User: The target is farnesyl pyrophosphate synthase from Stomoxys calcitrans: MEMGRYFQVQDDYLDCFGDPKITGKIGTDIEENKCSWLAVECMNRANNEQKLTMLECYGKYDPKMIQRVKNLYKSLELPKLYTNYEEIIHTKIKRLISNQTSNDVPCNTLLLMLDNMYQRTH
The starting nanobody, numbered sequentially, is: QVQLQESGGGLVQAGGSLRLSCAASGSIEYFYAIGWYRQAPGKEREFVAGINYYGGTEYADSVKGRFTISRDNDTVYLQMNSLKPEDTAVYYCAAEDYPLDYSDDGEIYWGQGTQVTVSS

The predicted pose of the binder on its target:
Amino acid sequence: MEMGRYFQVQDDYLDCFGDPKITGKIGTDIEENKCSWLAVECMNRANNEQKLTMLECYGKYDPKMIQRVKNLYKSLELPKLYTNYEEIIHTKIKRLISNQTSNDVPCNTLLLMLDNMYQRTH
Amino acid sequence: QVQLQESGGGLVQAGGSLRLSCAASGSIEYFYAIGWYRQAPGKEREFVAGINYYGGTEYADSVKGRFTISRDNDTVYLQMNSLKPEDTAVYYCAAEDYPLDYSDDGEIYWGQGTQVTVSS
């Protein structure tokens, strides 16, 4: 549950801010009008003028509109929000795995998955 | 640094066709979205068509069904069919800027423009 949420939030973050040399793909969530973690957090934090910017620019294949969305995400410091989230959730999941005493899922497998996810941004 | 170069403009009769090309001086595999814009004398620059890295497209209403944007790795094309005098403008290609350092706002890279003239 927590691991799956972390994976999805990270995938959404990397769609916009990830290095394609590391992620192996180019992001398209903005022009494809996806309900990404970045879009949701943007709307939660935006003032009325910034919300109008999202209404005008989101889901457009116009390069100027795409760039305006990315600049808005940066101005709201969403990359920093993600970094803070990642450290919190990484620590939380690591504790949950370490405290697991009687479960069918191997602890070593979960710790390796967690490390692999963390290495995608480090 | 990235430079965009348009080509393929010219003079054509109404109802005719032209194919514009946009090539980057750097590797185009790092340009996520590319678009064509146009500007007639005394008017504002307007969006014509856009294409993302994987080939998803969008068109301005005024050109839907007549213009086709496509890409081949390092070159983006605009096939313009059924041209009208109203399509006369300088056509610019543009690409989004995605700087490695996200501390500064990104801007758009613009080409120099290519003239398209459609005579009646």

Reply: All structures and outcomes here are computed predictions, plausible but untested by experiment.

User: Is binding to the target worse or better with I51T+G56S?

Reply: Far worse, by prediction. The binder's Ile51 and Gly56, in CDR2, only graze target Tyr61, yet the variant has no reliable binding position. Such faint contacts don't explain the loss; either mutation might disturb the loop's shape.

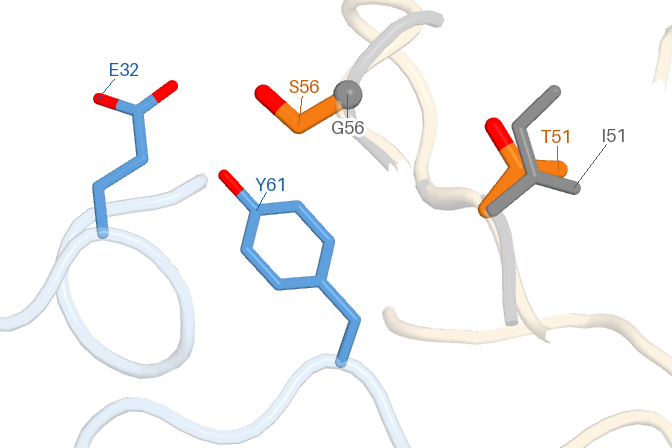
I51T+G56S overlaid on the earlier pose, with old side chains gray, new ones orange, and target Glu32 and Tyr61 blue. These views use one predicted model apiece and draw its polar contacts as dashes; the text follows the consensus of the predictions, so the two can differ.

User: Is G35D+G106H worth synthesizing if my goal is tighter binding?

Reply: No, it is predicted to bind far worse, with no convincing docking. Binder Gly35 in CDR1 brushes target Pro63, while the backbone of Gly106 in CDR3 hydrogen-bonds to target Asn71. Either site may lack room for a side chain.

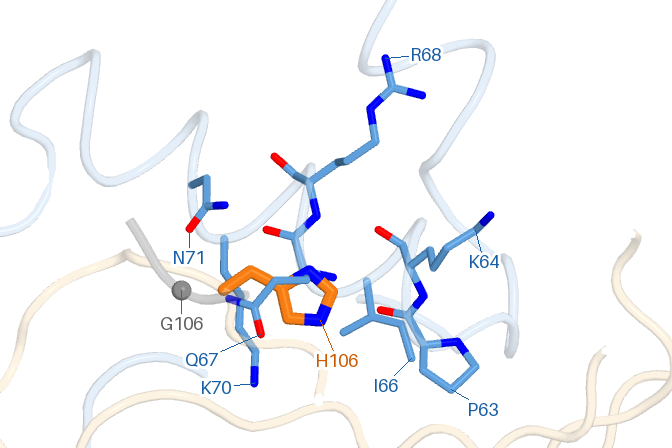
G106H overlaid on the earlier pose, near target Gln67, Lys70 and Asn71.

User: Characterise the effect of Y102L+I108V on binding.

Reply: Favourable: predicted binding improves, making this the running best. In CDR3, Tyr102 lies against target Phe17 and Lys74; leucine keeps Phe17, reaches target Pro79 and hydrogen-bonds to Lys74 through its own backbone. Valine at binder position 108 keeps target Lys64 and trades Pro63 for Gln67, while binder Glu96 picks up Pro63. The smaller nonpolar side chains may fit more snugly, though neither can be credited alone.

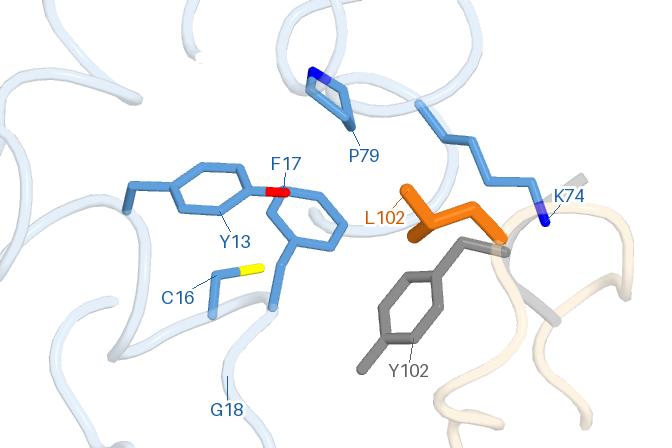
Y102L with target Phe17, Lys74 and Pro79.

User: Does Y30D+L102I weaken or strengthen the grip of this new running best?

Reply: It weakens the predicted grip. Binder Tyr30 in CDR1 rests on target Pro20 and Ile26, whereas aspartate makes no lasting contact. Binder Ile102 keeps target Pro79 but loses Phe17 and the Lys74 bond, and binder Leu100 leaves target Asp19. Lost nonpolar packing at either site could be responsible.

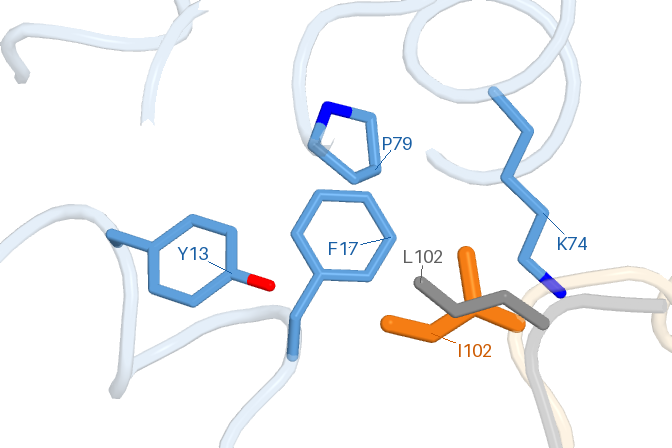
L102I with target Phe17, Lys74 and Pro79.

User: Is N52D+E96K bad news for binding?

Reply: Yes, predicted binding suffers greatly, and no dependable complex emerges. Binder Asn52 hydrogen-bonds to target Glu31, and binder Glu96 forms a salt bridge with target Lys70. Each mutation would put like charges together, a likely source of repulsion.

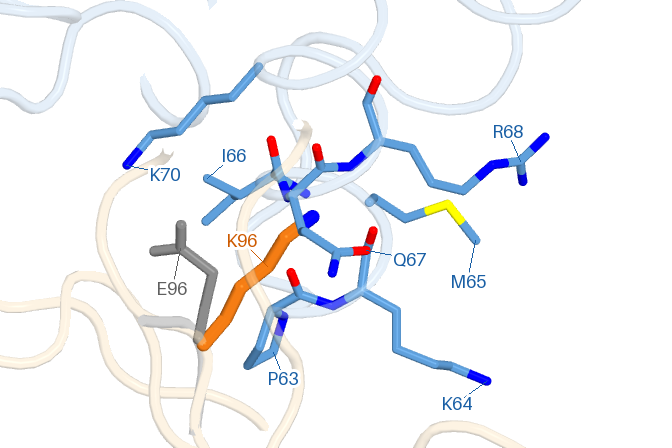
E96K overlaid on the earlier pose, near target Pro63, Gln67 and Lys70.

User: Does N52L+Y54I favour binding or disfavour it?

Reply: It strongly disfavours predicted binding, leaving the nanobody's placement uncertain. In CDR2, leucine cannot reproduce Asn52's side-chain hydrogen bond to target Glu31. Binder Tyr54 sits against target Ile26 and Thr28 and bonds to the Ile26 backbone, but isoleucine lacks its ring and hydroxyl. Nonpolar bulk alone seems insufficient for this pair.

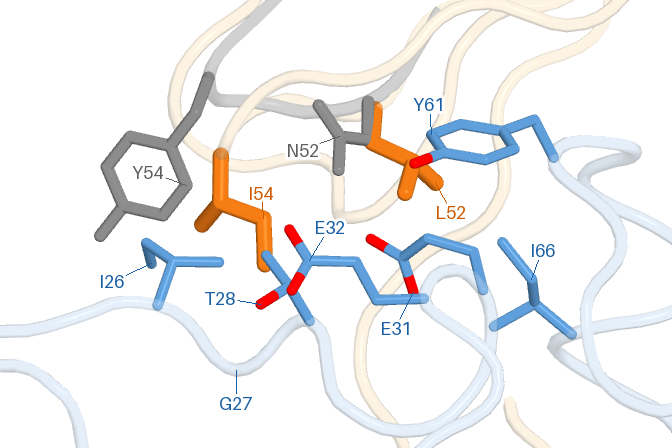
N52L+Y54I overlaid on the earlier pose, near target Ile26, Thr28, Glu31 and Tyr61.

User: Is binding worse or better with L102T?

Reply: Neither; predicted binding is about the same, so the running best keeps Leu102. Threonine still meets target Phe17 and Pro79, although the backbone bond to target Lys74 goes, as does one from binder Gly106 to target Gln67. The packing may matter more than those bonds.

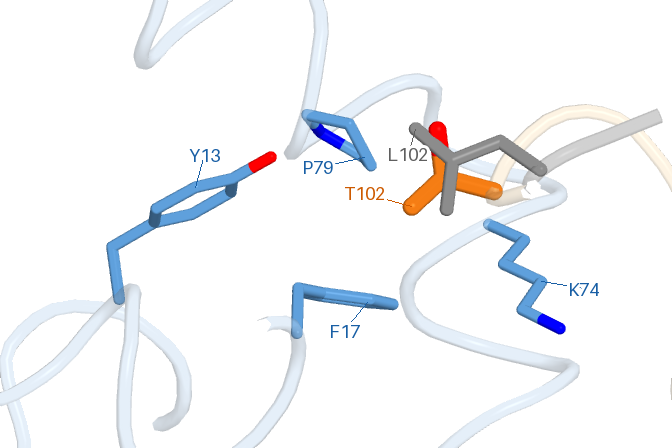
L102T with target Phe17, Lys74 and Pro79.

User: Is I34T+Y54M worth making for tighter binding?

Reply: No, it is expected to bind far worse and finds no clear docking position. Methionine gives up binder Tyr54's ring against target Ile26 and Thr28, along with its hydrogen-bonding hydroxyl. Binder Ile34 in CDR1 only skims target Pro63, but threonine there might unsettle the fold. This step cannot separate the two effects.

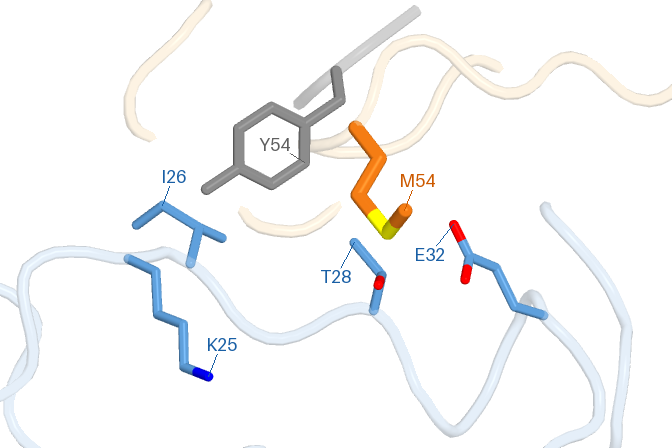
Y54M overlaid on the earlier pose, near target Ile26 and Thr28.

User: How would you characterise the effect of Y53D?

Reply: Very unfavourable: modelled binding falls sharply, with no trustworthy bound arrangement. Binder Tyr53 in CDR2 leans on target Ile26. A short, charged aspartate is probably a poor partner for that greasy side chain.

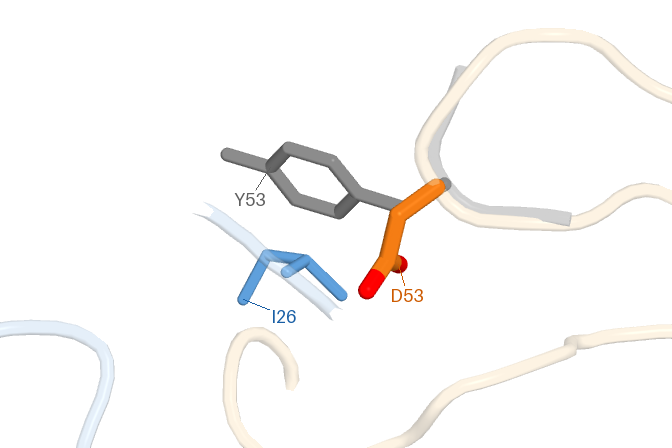
Y53D overlaid on the earlier pose, beside target Ile26.

User: Does T57Y+D97L weaken or strengthen the grip?

Reply: It strengthens the predicted grip, and both mutations join the running best. Binder position 57 in CDR2 hardly reaches target Tyr61 before or after, and position 97 in CDR3 has no persistent target contact either way. Binder Val108 gains target Pro63, while binder Tyr37 and Glu96 lose it and binder Leu100 loses target Asp19. These contacts don't explain the gain; an effect on loop shape is possible.

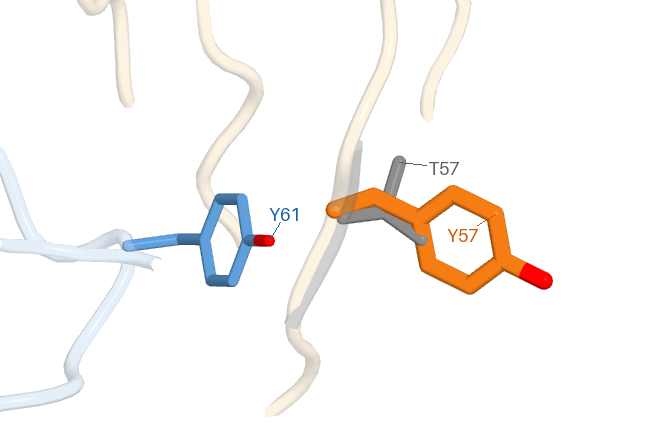
T57Y beside target Tyr61.

User: Is Y32G bad news for binding?

Reply: No, good news: predicted binding rises, and the running best takes Gly32. Tyr32 in CDR1 contacts target Ile26 and Gly27, hydrogen-bonding to the Gly27 backbone and target Glu31; glycine merely brushes Ile26. Binder Tyr98 gains a hydrogen bond to target Lys70, binder Pro99 meets target Asp19, and binder Glu96 trades packing against Lys70 for target Pro63, keeping its salt bridge. Binder Glu29 loses its bridge to target Lys21, and binder Ala33 eases off Pro63. Removing the ring may let CDR3 settle well enough to outweigh the losses.

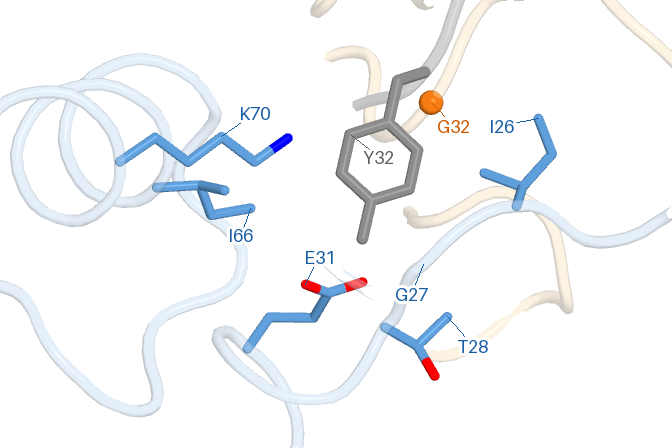
Y32G with target Ile26, Gly27, Glu31 and Lys70.

User: Does G35D alone favour binding or disfavour it?

Reply: It heavily disfavours binding in the prediction, which yields no credible complex. Binder Gly35 makes only glancing contact with target Pro63, so its value probably lies in being small where aspartate would bury bulk and charge. This could account for the earlier G35D+G106H result, leaving the effect of G106H unknown.

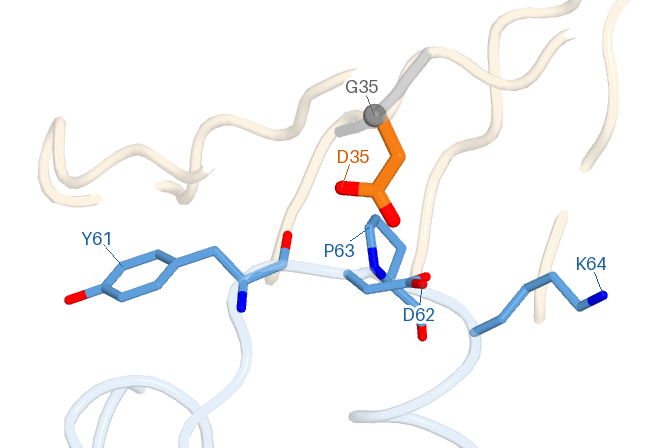
G35D overlaid on the earlier pose, near target Asp62 and Pro63.

User: Is binding worse or better with E96K alone?

Reply: Far worse, as computed, and the binder has no assured placement. Its Glu96 in CDR3 lies against target Pro63 and Ile66 and pairs with Lys70. Lysine presumably turns that attraction into repulsion, and it does harm without N52D.

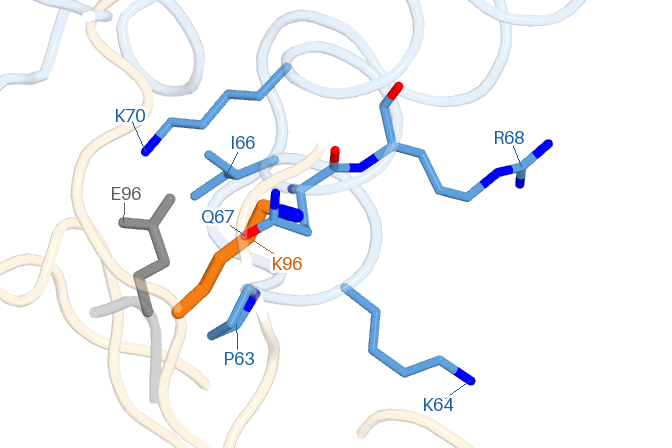
E96K overlaid on the earlier pose, near target Pro63, Ile66 and Lys70.

User: Is Y30R worth synthesizing for a tighter hold?

Reply: Probably not; predicted binding looks about the same, so the binder keeps Tyr30. Arginine retains target Pro20 and Lys21 but loses Ile26 and brings like charge near Lys21, while binder Glu96 loses target Pro63. Arginine's long stem may replace enough of the ring's packing, which the earlier aspartate does not.

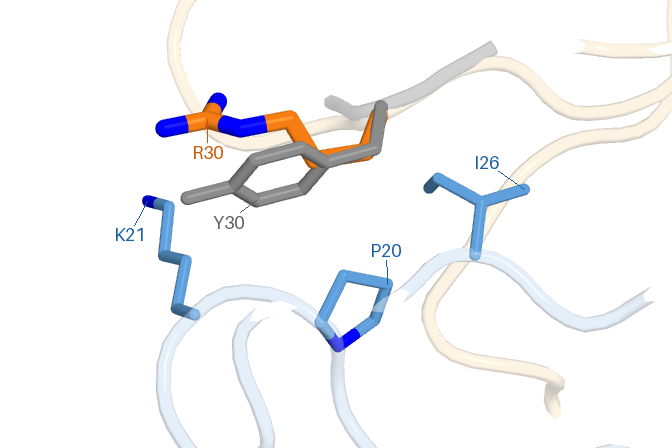
Y30R with target Pro20, Lys21 and Ile26.

User: Characterise the effect of I34V+E107D.

Reply: Unfavourable: predicted binding suffers. Both shortened binder residues stay marginal, with position 34 grazing target Tyr61 as well as Pro63, and position 107 in CDR3 still skimming target Gln67. Binder Glu96 loses target Pro63 and Ile66, binder Glu29 replaces Tyr30 against target Lys21, and binder Val108 gains Gln67. The cost may therefore come indirectly, through shifted loops.

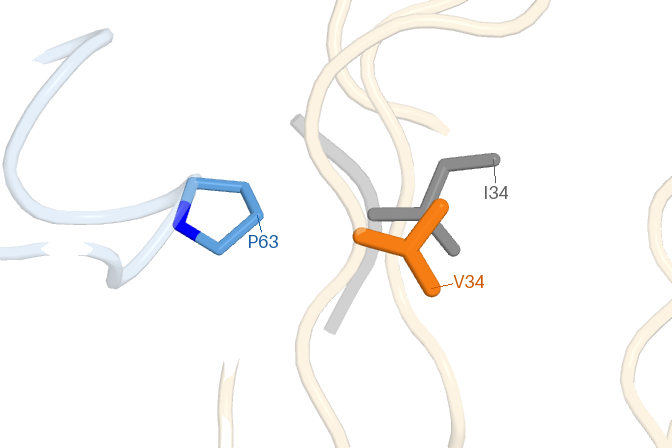
I34V beside target Pro63.

User: Does Y53R weaken or strengthen the binder's hold?

Reply: It weakens the modelled hold. Arginine still lies on target Ile26, as tyrosine does, but binder Tyr30 loses that residue and binder Tyr98 loses its bond to target Lys70. Binder Pro99 moves from target Asp19 to Phe17, and binder Glu29 regains its bridge to target Lys21. Together with Y53D, this suggests that an uncharged ring suits the site, with a long side chain only a partial substitute.

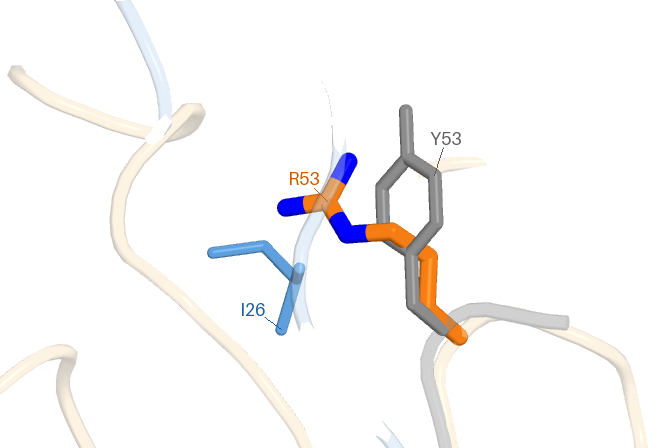
Y53R beside target Ile26.

User: Is A33F+G56F bad news for binding?

Reply: Yes, predicted binding drops steeply, with no well-defined docking. Binder Ala33 in CDR1 lightly touches target Pro63 and Ile66, as Gly56 in CDR2 does target Tyr61. A large ring at either site could crowd the interface or distort its loop.

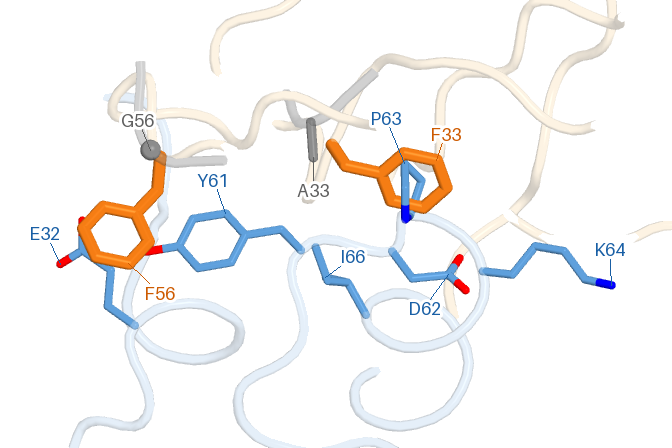
A33F+G56F overlaid on the earlier pose, near target Tyr61, Pro63 and Ile66.

User: Which design is best overall, and what does this target want from a binder?

Reply: The best carries Y32G+T57Y+D97L+Y102L+I108V and is predicted to bind far better than the start, with a confidently modelled interface. Its sequence is: QVQLQESGGGLVQAGGSLRLSCAASGSIEYFGAIGWYRQAPGKEREFVAGINYYGGYEYADSVKGRFTISRDNDTVYLQMNSLKPEDTAVYYCAAELYPLDLSDDGEVYWGQGTQVTVSS

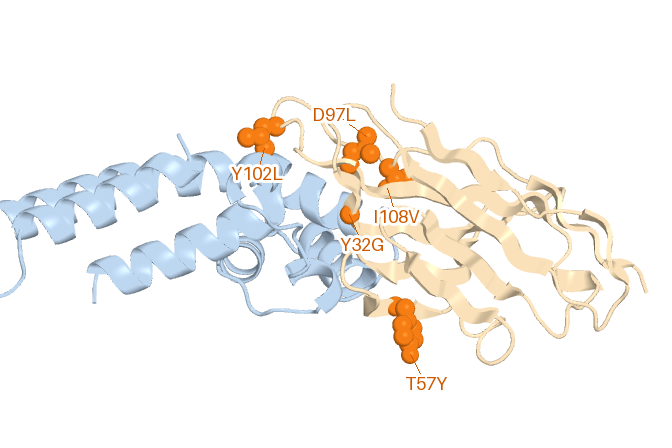
The whole final complex, with the target pale blue, the binder pale orange and side chains that differ from the start as orange spheres.

The predictions favour glutamate at binder position 96, facing target Lys70, tyrosine at 53 against target Ile26, and glycine at binder positions 32 and 35. Single mutations support each of these. Paired mutations suggest, less directly, keeping binder Asn52 and Tyr54 for hydrogen bonds to target Glu31 and the Ile26 backbone.

Nonpolar packing also appears useful: binder Leu100 and Leu102 cover target Phe17, binder Val108 meets target Pro63 and Lys64, and binder Tyr30 covers target Pro20. The binder tolerates threonine at 102 and arginine at 30. Its Tyr57 and Leu97 are favoured as a pair, for unclear reasons.

Other contacts are modelled but not probed individually. Framework Tyr37, Phe47 and Trp110 provide aromatic surfaces along target Tyr61, Asp62 and Lys64. Binder Glu58 and Tyr98 hydrogen-bond to the target's Tyr61 backbone and Lys70 respectively, and the CDR3 backbone bonds to target Asn71 and Lys74.

In the binder, the predictions argue against lysine at 96, charged residues at 53 and aspartate at 35. More tentatively, they discourage bulky rings at 33 and 56, and shortening Ile34 or Ile51. Even residues that scarcely reach the target may determine whether the loops fit.